Side-chain substitutions in a minibinder against an RNase H-like domain

A cysteine sits near the middle of the site, on a target helix whose exposed face is largely greasy but edged with acids and a histidine. Beside it runs a strand whose backbone can pair with a strand of the binder. The target is the reverse transcriptase RNase H-like domain-containing protein of Austropuccinia psidii MF-1, and the binder is a 90-residue minibinder. Structures and binding changes alike are computed; none has been measured.

Target sequence: MPDWKLPFKLYIDACGEGLGAALHQTQIINDKPVEGPICFISRKIKPTEARYGASQMECHCLVWALEKLHYTLDGTVFDVFTD

Starting binder sequence: MTKKEKDNLKLALLAVILKEAYEKRGIKLGPITFKFSSEKVYEAEKEIFKKYPEYKDFANLDLSDDKNLDIVLDAFDKAIDEYLKEKENQ

A model of the two together, with the target as the first chain:
């Protein structure tokens, strides 16, 4: 059976048009690591966010992503990727 | 420290507070690690929380509320600037 506790990867991306997050997990298939998507979430930026700089927007994106995904991430090990 | 490293430090400080905030809600996040993690960023994070231990109390705020999060991030910006200024004088 695959190990359902294998680490998640959370990719966050914030830009002037919106916030995005992708949750991936690596599984072992035929003795090889295979990374695959679990879900994607996104939203448009709010008017108040239009004035944020890149670092502020990234921080808001992280908080937003965790609020949407904490149920799935509870009790897991995960890495966060920004880029 | 470069601009990118400063931005990464801000995220690292935030991740510490978020983990604690979720634990208070009964949600146990594992270690939050970043691809950008470096010895320089990690050491700055430790020194900032040592200088401002009261920042751990930010975990008592509802960080999904933008006003609260902006208060926290403004405090981090100030602490990062102070940290870097002190390092320039050494």
């Amino acid at each position: 059976m695959p190990d359902w506790k294998l680490p998640f990867k959370l990719y966050i991306d914030a830009c002037g048009e919106g916030l995005g997050a992708a949750l991936h997990q690596t599984q072992i298939i035929n003795d090889k690591p295979v990374e695959g998507p679990i879900c994607f979430i996104s939203r448009k930026i709010k008017p108040t966010e239009a004035r944020y700089g890149a670092s502020q927007m990234e921080c808001h994106c992280l908080v937003w992503a965790l609020e949407k995904l904490h149920y799935t991430l509870d009790g897991t090990v995960f890495d966060v990727f920004t880029d | 420290m470069t601009k990118k490293e400063k931005d990464n430090l801000k995220l690292a400080l935030l991740a510490v507070i978020l983990k604690e905030a979720y634990e208070k809600r009964g949600i146990k996040l594992g270690p939050i690690t970043f691809k950008f993690s470096s010895e320089k960023v990690y050491e700055a994070e430790k020194e900032i929380f040592k200088k401002y231990p009261e920042y751990k109390d930010f975990a008592n705020l509802d960080l999904s509320d933008d006003k609260n999060l902006d208060i926290v991030l403004d405090a981090f910006d100030k602490a990062i600037d102070e940290y870097l200024k002190e390092k320039e004088n050494q």

The cysteine is C59. In the starting model, binder helix 1 runs along the target helix through L11, L14, L18 and Y22, the binder's 27–35 stretch lines the target strand T76–F81, and binder helix 4 brings D66, L69, D70 and L73 to Y52, Q56, C59, H60 and V63. Each variant below is compared with the incumbent, the best design so far, and replaces it only if predicted to bind better.

The first variant combines L11→M, K28→R, D70→N and L73→F. In the incumbent, L11 touches the target's E58 and C59, K28 makes backbone hydrogen bonds to D74 and G75, D70 hydrogen-bonds to Y52, Q56 and H60, and L73 packs against Q56 and C59. If these substitutions are introduced, binding to the target is predicted to weaken, and the incumbent stays. M11 and F73 gain neighbours, and R28 keeps its backbone bonds, but N70 bonds only to Q56. The lost polar contacts of D70 are a plausible cause.

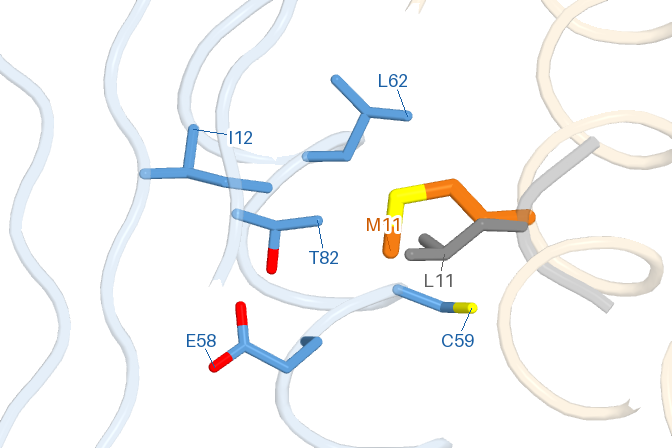
Close-up of L11→M with the target's I12, E58, C59, L62 and T82; the old side chain is gray, the new one orange and the target's residues blue. Each close-up shows one of several predicted models, with close polar atoms joined by dashes; the text follows the consensus of the predictions, so the two can differ.

The next variant carries L14→R, I27→L, L69→N and L73→M. L14 packs on the target's C59 and V63, I27 on H70 and D74, L69 on H60 and V63, and L73 on Q56 and C59. With these installed, the binder is expected to prove an inferior one, so the incumbent stands. The whole binder shifts on the target. R14 keeps C59 but loses V63, N69 has no steady contact, and M73 keeps only Q56, while L27 reaches L73 and F78. Putting charged and polar groups at a greasy surface probably costs binding.

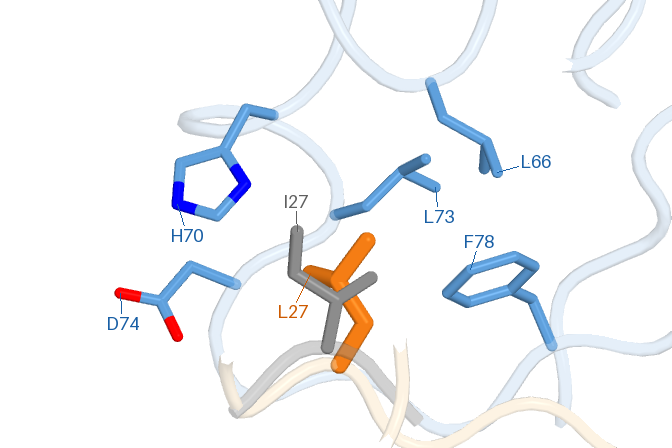
Close-up of I27→L, the old binder laid onto the new pose, with the target's L66, H70, L73, D74 and F78.

Next come Y22→F, K28→N, G30→K and S64→A. Y22 packs on the target's L66 and H70 and hydrogen-bonds to E67 and to the backbone of L66; K28 holds D74 and G75 through its backbone; G30 pairs with the backbone of T76; S64 rests on E67. In silico, this variant's affinity improves over the incumbent, and all four substitutions are carried forward. F22 gives up the hydrogen bonds but packs on L66, E67 and H70, N28 keeps the backbone bonds, K30 pairs with F78, and A64 still meets E67. A less polar ring may suit L66 better, though the four effects cannot be separated.

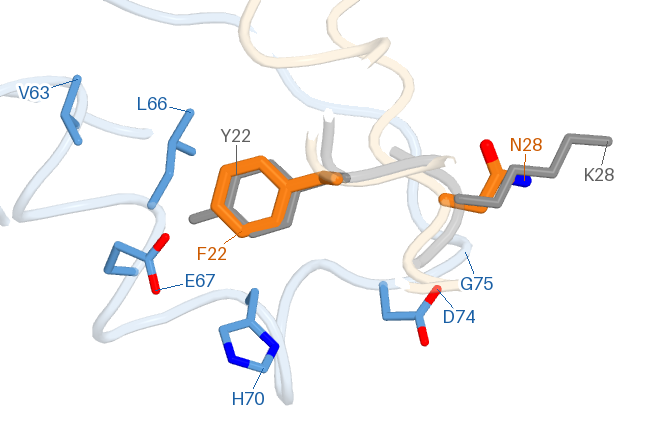
Close-up of Y22→F and K28→N with the target's V63, L66, E67, H70, D74 and G75.

N8→Q, N28→K, P31→D and T33→F are then tried on the new incumbent. N8 has no steady target contact, N28 makes its backbone bonds to D74 and G75, P31 lies at the margin of F78, and T33 bonds to D79 and pairs with the backbone of V80. When they are introduced, binding is predicted to be left essentially unchanged, and the incumbent is retained. D31 packs on V77 and pairs with the backbone of F78; F33 adds V77 and a backbone bond to F78 but drops the side-chain bond to D79. Gains and losses may cancel.

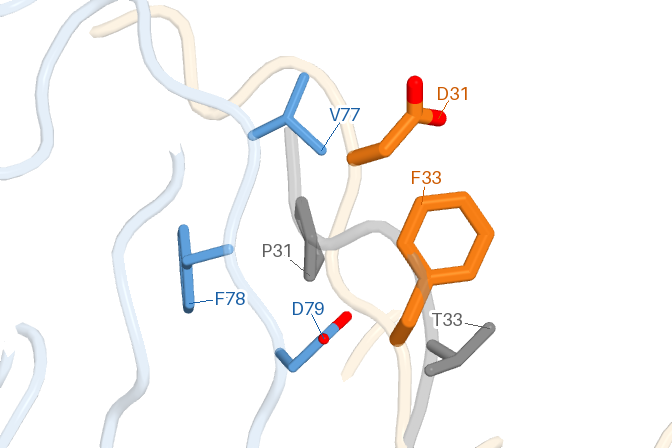
Close-up of T33→F and P31→D with the target's V77, F78 and D79.

The following variant has L29→M, K35→R, D70→N and L73→F. L29 packs on the target's L66, L73 and F78; K35 forms a salt bridge with D79, lies on F81 and pairs with V80; D70 bonds to Y52, Q56 and H60; L73 meets Q56 and C59. The variant — drop; it is predicted to bind the target far worse. M29 keeps only F78, R35 only F81, and N70 only Q56, whereas F73 adds H60. Losing greasy contact at position 29 and polar contact at 70 probably both contribute.

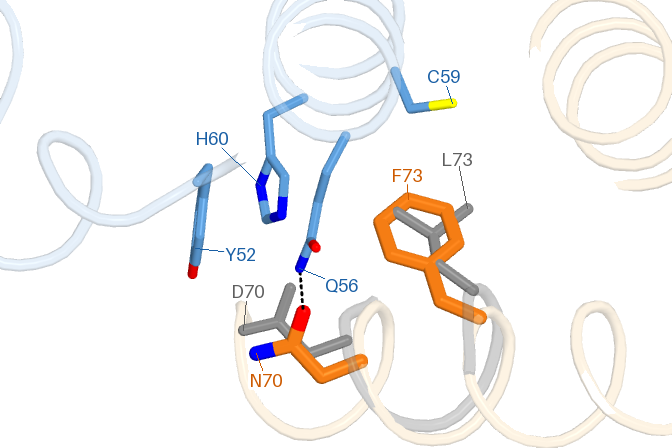
Close-up of D70→N and L73→F with the target's Y52, Q56, C59 and H60.

L14→V, L18→N, R25→I and D66→L follow. L14 packs on the target's C59 and V63, L18 on L62, V63 and L66; R25 forms a salt bridge with E67; D66 pairs with K46 and bonds to H60, despite lying near the acidic E49. If they are introduced, binding is predicted to weaken, so nothing changes in the incumbent. V14 loses V63, N18 loses L62, I25 makes no steady contact, and L66 packs on E49, Y52 and H60 without the charge pairing. Two salt bridges vanish together, a likely part of the cost.

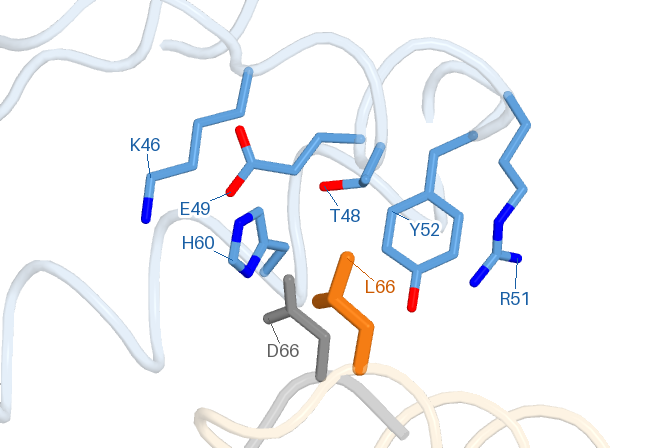
Close-up of D66→L with the target's K46, T48, E49, R51, Y52 and H60.

Another variant brings K10→G, T33→R, K35→M and D70→M. K10 bonds to the target's Q56 and packs on C59, T33 bonds to D79 and pairs with V80, K35 reaches D79, V80 and F81, and D70 bonds to Y52, Q56 and H60. With these installed, the binder is modelled as an inferior one, and the incumbent remains. R33 gains a salt bridge with D79, but G10 nearly loses C59, M35 gives up D79, and M70 packs on Y52 and Q56 without hydrogen bonds. The new salt bridge apparently does not repay the other losses.

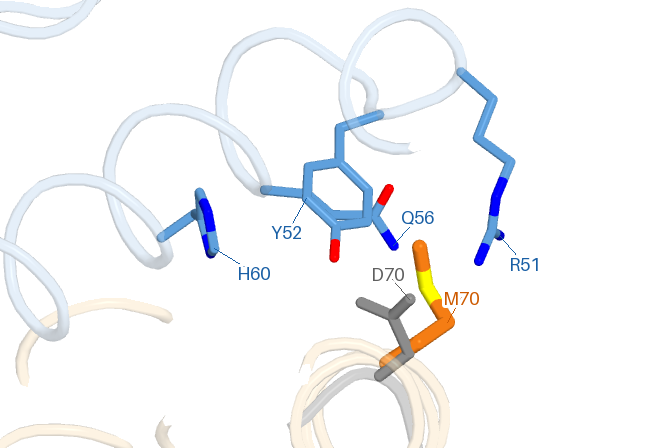
Close-up of D70→M with the target's R51, Y52, Q56 and H60.

L11→M, F22→L, F34→Y and A64→K are grouped next. L11 packs on the target's E58 and C59, F22 on L66, E67 and H70, F34 on L62 and V80, and A64 on E67. In silico, affinity declines relative to the incumbent, which is kept. M11 adds L62 and K64 still touches E67, but L22 retains only L66 and Y34 only V80. The smaller, non-aromatic side chain at 22 is one likely reason.

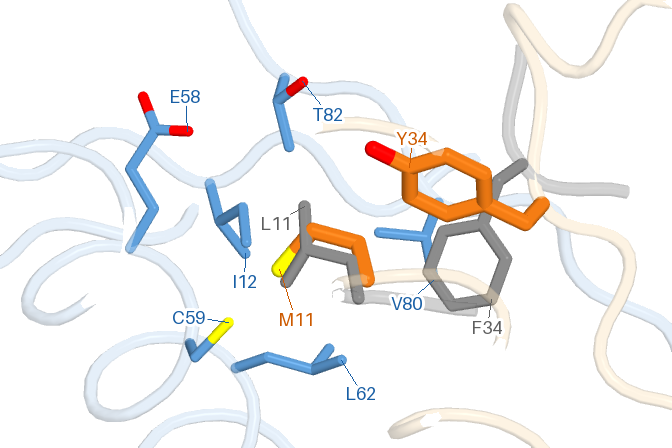
Close-up of L11→M and F34→Y with the target's I12, E58, C59, L62, V80 and T82.

D7→E, L14→M, F22→K and D66→S form the next set. D7 packs on the target's S55, L14 on C59 and V63, and F22 on L66, E67 and H70, while D66 pairs with K46 and bonds to H60. When they are introduced into the incumbent, binding is predicted to be greatly weakened, and they are set aside. K22 makes a salt bridge with E67 but leaves L66 and H70, M14 loses C59, and S66 is left at the fringe of Y52 and H60. One new charge pair seems a poor exchange for the greasy contacts and the D66 salt bridge.

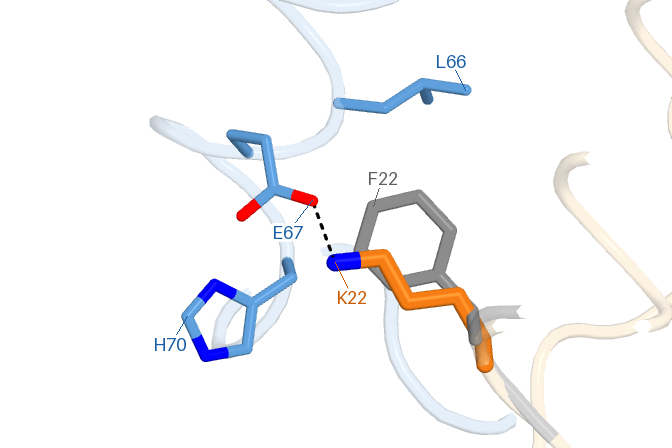
Close-up of F22→K with the target's L66, E67 and H70.

K10→S, I32→K, A64→W and L69→A come next. K10 bonds to the target's Q56 and packs on C59, I32 skirts F78, A64 packs on E67, and L69 covers H60 and V63. The variant — drop; it is expected to bind far worse. The binder's placement shifts. W64 packs on V63 and bonds to E67, but S10 and K32 have no steady contact and A69 only grazes T48. Shrinking L69 probably uncovers greasy surface.

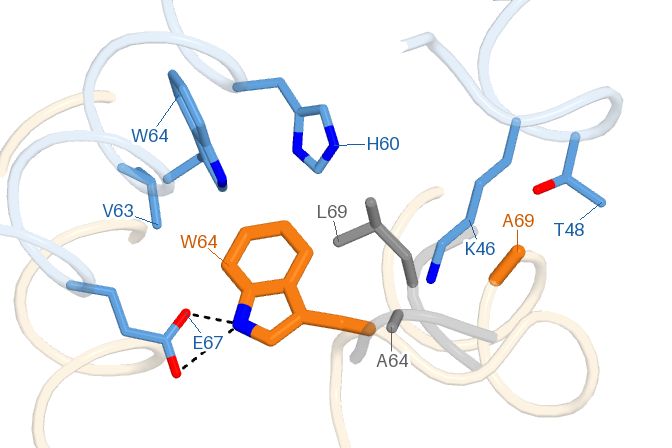
Close-up of A64→W and L69→A, the old binder laid onto the new pose, with the target's K46, T48, H60, V63, W64 and E67.

Tyrosine then enters at four sites: K10→Y, F34→Y, A64→Y and D66→Y. K10 touches the target's Q56 and C59, F34 L62 and V80, and A64 E67; D66 holds K46 and H60. If they are introduced, binding is predicted to weaken, and the incumbent holds. Y10 moves to S55, Y34 keeps both neighbours, Y64 adds V63, and Y66 packs on H60 without the K46 salt bridge. Losing the acid at 66 is a reasonable suspect.

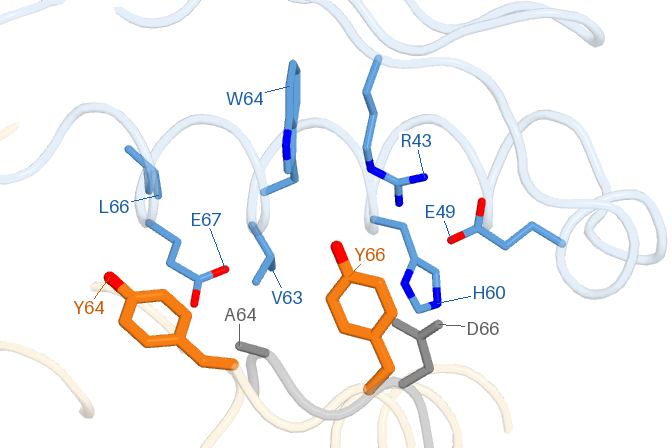
Close-up of D66→Y and A64→Y with the target's R43, E49, H60, V63, W64, L66 and E67.

L29→D, F36→Y, A64→Q and L73→F are combined next. L29 packs on the target's L66, L73 and F78, F36 on T82, A64 on E67, and L73 on Q56 and C59. With these installed, the binder is predicted to prove a far inferior one, and the incumbent is unchanged. D29 sits near the like-charged D74, Y36 has no steady contact, and Q64 is marginal, while F73 keeps its neighbours. An acid replacing a greasy side chain beside another acid probably does much of the harm.

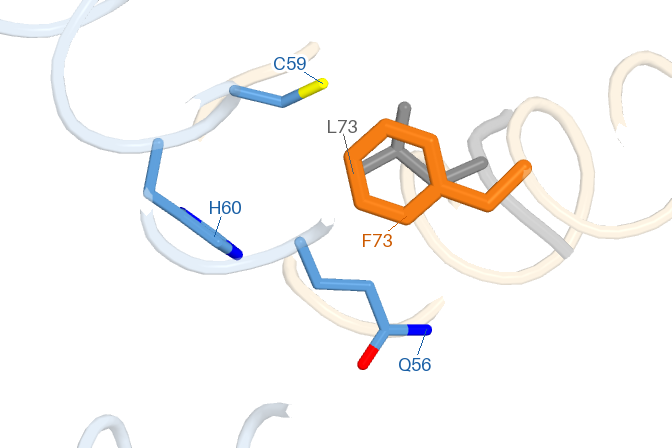
Close-up of L73→F with the target's Q56, C59 and H60.

D7→E, I27→L, K30→L and L63→F follow. D7 packs on the target's S55, I27 on H70 and D74, K30 pairs with the backbone of F78, and L63 lies at the edge of V63. In silico, affinity declines relative to the incumbent, which stays in place. E7 approaches the like-charged E58, L27 loses D74, L30 has only marginal contact with T76, V77 and F78, and F63 gains nothing. The lost backbone pairing at 30 may matter, but the contacts do not single out a cause.

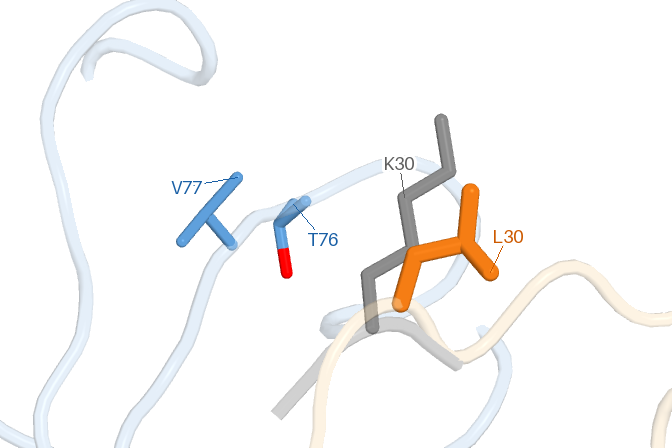
Close-up of K30→L with the target's T76 and V77.

K10→F, F34→L, F36→Y and L69→W make up another variant. K10 touches the target's Q56 and C59, F34 L62 and V80, F36 T82, and L69 H60 and V63. When they are introduced, binding is predicted to be greatly weakened, so none is kept. W69 spreads over Y52, C59, H60 and V63, yet F10 and Y36 are marginal, L34 loses L62, and the unchanged D66 loses K46 and H60. The large ring may crowd out neighbouring contacts.

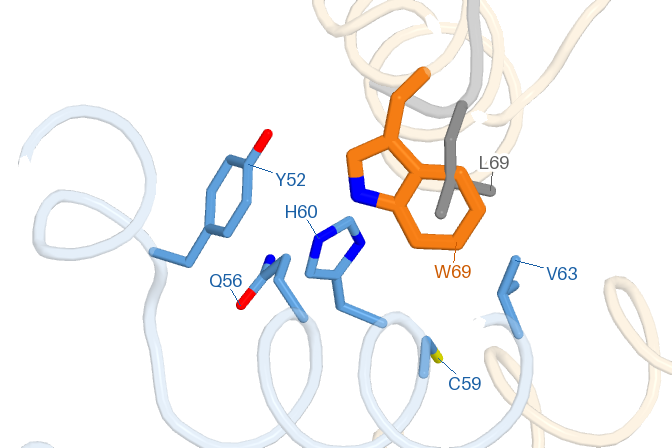
Close-up of L69→W with the target's Y52, Q56, C59, H60 and V63.

Next are K30→L, F34→M, L69→H and D70→L. K30 pairs with the target's F78, F34 packs on L62 and V80, L69 on H60 and V63, and D70 bonds to Y52, Q56 and H60. The variant — drop; it is modelled as binding far worse. H69 reaches Y52, C59, H60 and the backbone of Q56, but L70 only packs on Y52, M34 loses L62, and L30 is marginal. A greasy side chain cannot replace the hydrogen bonds of D70, a likely share of the loss.

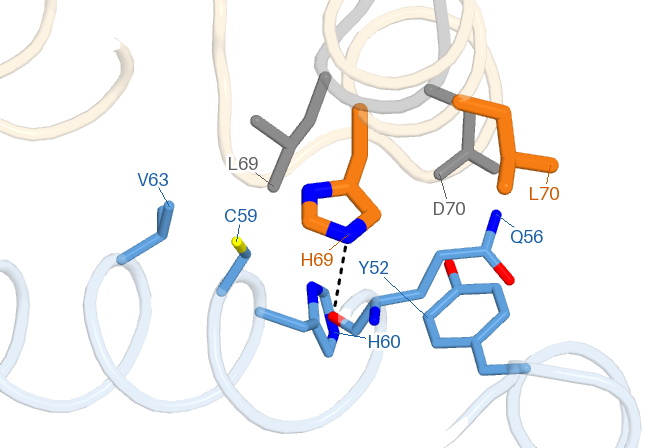
Close-up of L69→H and D70→L with the target's Y52, Q56, C59, H60 and V63.

K30→R, I32→P, K35→R and D70→E are then tested. K30 pairs with the target's F78, I32 skirts F78, K35 touches D79, V80 and F81, and D70 bonds to Y52, Q56 and H60. If they are introduced, binding is predicted to stay about the same, and the incumbent is retained. R30 is marginal, P32 packs on F78, R35 loses the D79 salt bridge, and E70 keeps Y52 alone. Retaining an acid at 70 may explain the tolerance.

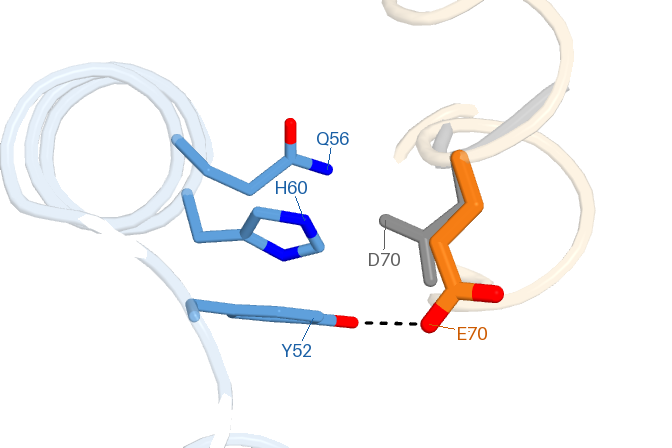
Close-up of D70→E with the target's Y52, Q56 and H60.

K10→Q, R25→H, P31→F and D70→L follow. K10 touches the target's Q56 and C59, R25 forms a salt bridge with E67, P31 lies near F78, and D70 bonds to Y52, Q56 and H60. With these installed, the binder is expected to prove an inferior one, and the incumbent survives. Q10 keeps C59 and bonds to S55, F31 adds nothing, H25 has no steady contact, and L70 only packs on Y52. Lost polar and charged contacts at 25 and 70 probably outweigh what is kept at 10.

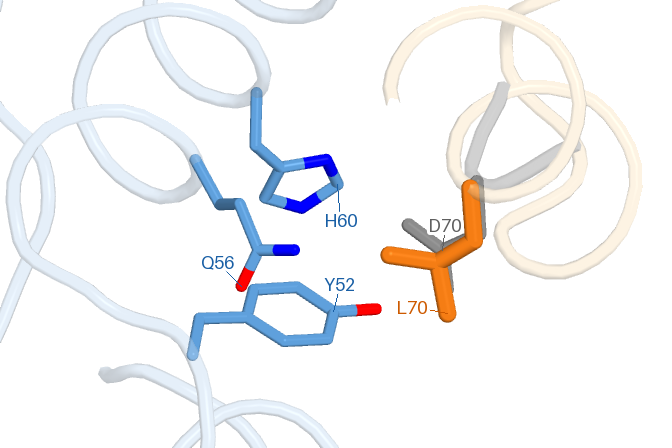
Close-up of D70→L with the target's Y52, Q56 and H60.

P31→E, T33→R, E39→D and L84→V come together next. P31 lies near the target's F78, and T33 bonds to D79 and pairs with V80; E39, on helix 2, and L84, on helix 4, have no steady target contact. In silico, affinity improves over the incumbent, and all four substitutions are carried forward. E31 packs on V77 and pairs with the backbone of F78, while R33 packs on V77, pairs with F78 and V80, and forms a salt bridge with D79. Opposite charge at 33 and fuller strand pairing are the likely gains. D39 and V84 still touch nothing, so their share is unknown.

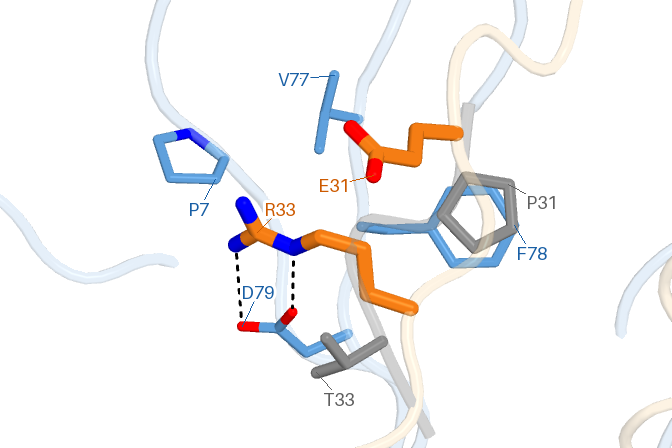
Close-up of T33→R and P31→E with the target's P7, V77, F78 and D79.

The last variant has K4→L, L14→F, L18→M and L73→I. K4 grazes the target's T82 and D83, L14 packs on C59 and V63, L18 on L62, V63 and L66, and L73 on Q56 and C59. When they are introduced, binding is predicted to be weakened, and the incumbent stands. F14 keeps both neighbours, but L4 touches nothing, M18 loses L62, and I73 loses C59. Poorer fit of the altered greasy side chains is a plausible reason.

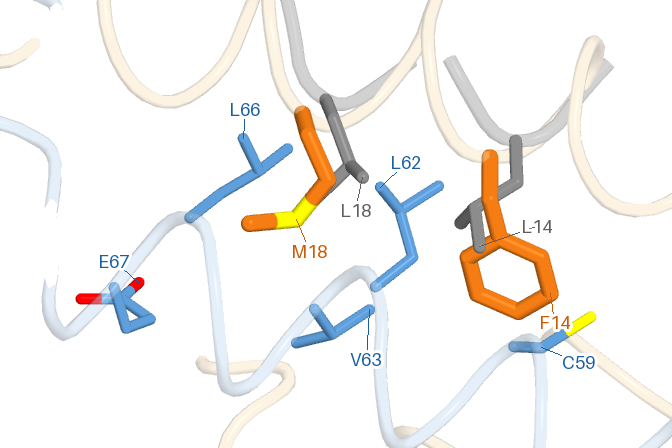
Close-up of L18→M and L14→F with the target's C59, L62, V63, L66 and E67.

The best design is therefore the one that gained P31→E, T33→R, E39→D and L84→V on top of Y22→F, K28→N, G30→K and S64→A. It is predicted to bind better than the starting binder.

Final binder sequence: MTKKEKDNLKLALLAVILKEAFEKRGINLKEIRFKFSSDKVYEAEKEIFKKYPEYKDFANLDLADDKNLDIVLDAFDKAIDEYVKEKENQ

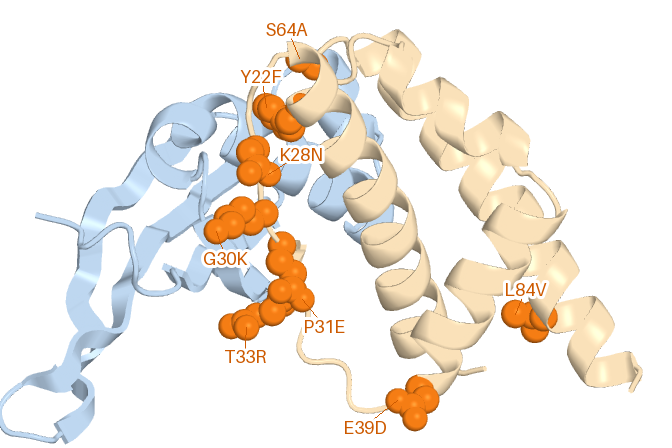
The whole final complex, with the target pale blue, the binder pale orange and the side chains that differ from the start as orange spheres.

What this target wants, as far as the predictions go, is a greasy ridge framed by well-placed charges. Along helix 1, they favor leucine at 11, 14 and 18 against C59, L62, V63 and L66, and phenylalanine at 22 over leucine or lysine. On helix 4, they favor leucine at 69 and 73: every replacement tried there, whether smaller, larger or polar, came in a variant predicted to be worse. Leucine at 29 and phenylalanine at 34 follow the same pattern.

Charge matters at the rim. The predictions favor an acid at 66, facing K46 and H60, and an acid at 70, facing Y52; glutamate at 70 appeared in a variant that held level, whereas asparagine, methionine and leucine appeared only in losing ones. They also favor arginine at 25 against E67 and lysine at 10 beside Q56 and C59. Along the strand, arginine at 33 can answer D79, and glutamate at 31 accompanies an added backbone bond to F78. Yet arginine at 33 also appeared in a losing variant, so it does not make up for damage elsewhere. Position 28 holds D74 and G75 through its backbone and seems to accept asparagine or lysine.

The predictions advise against polar groups on the greasy ridge, an acid at 29 near D74, and the loss of the acids at 66 and 70. Because substitutions were always made in groups, these are patterns across variants, not isolated effects.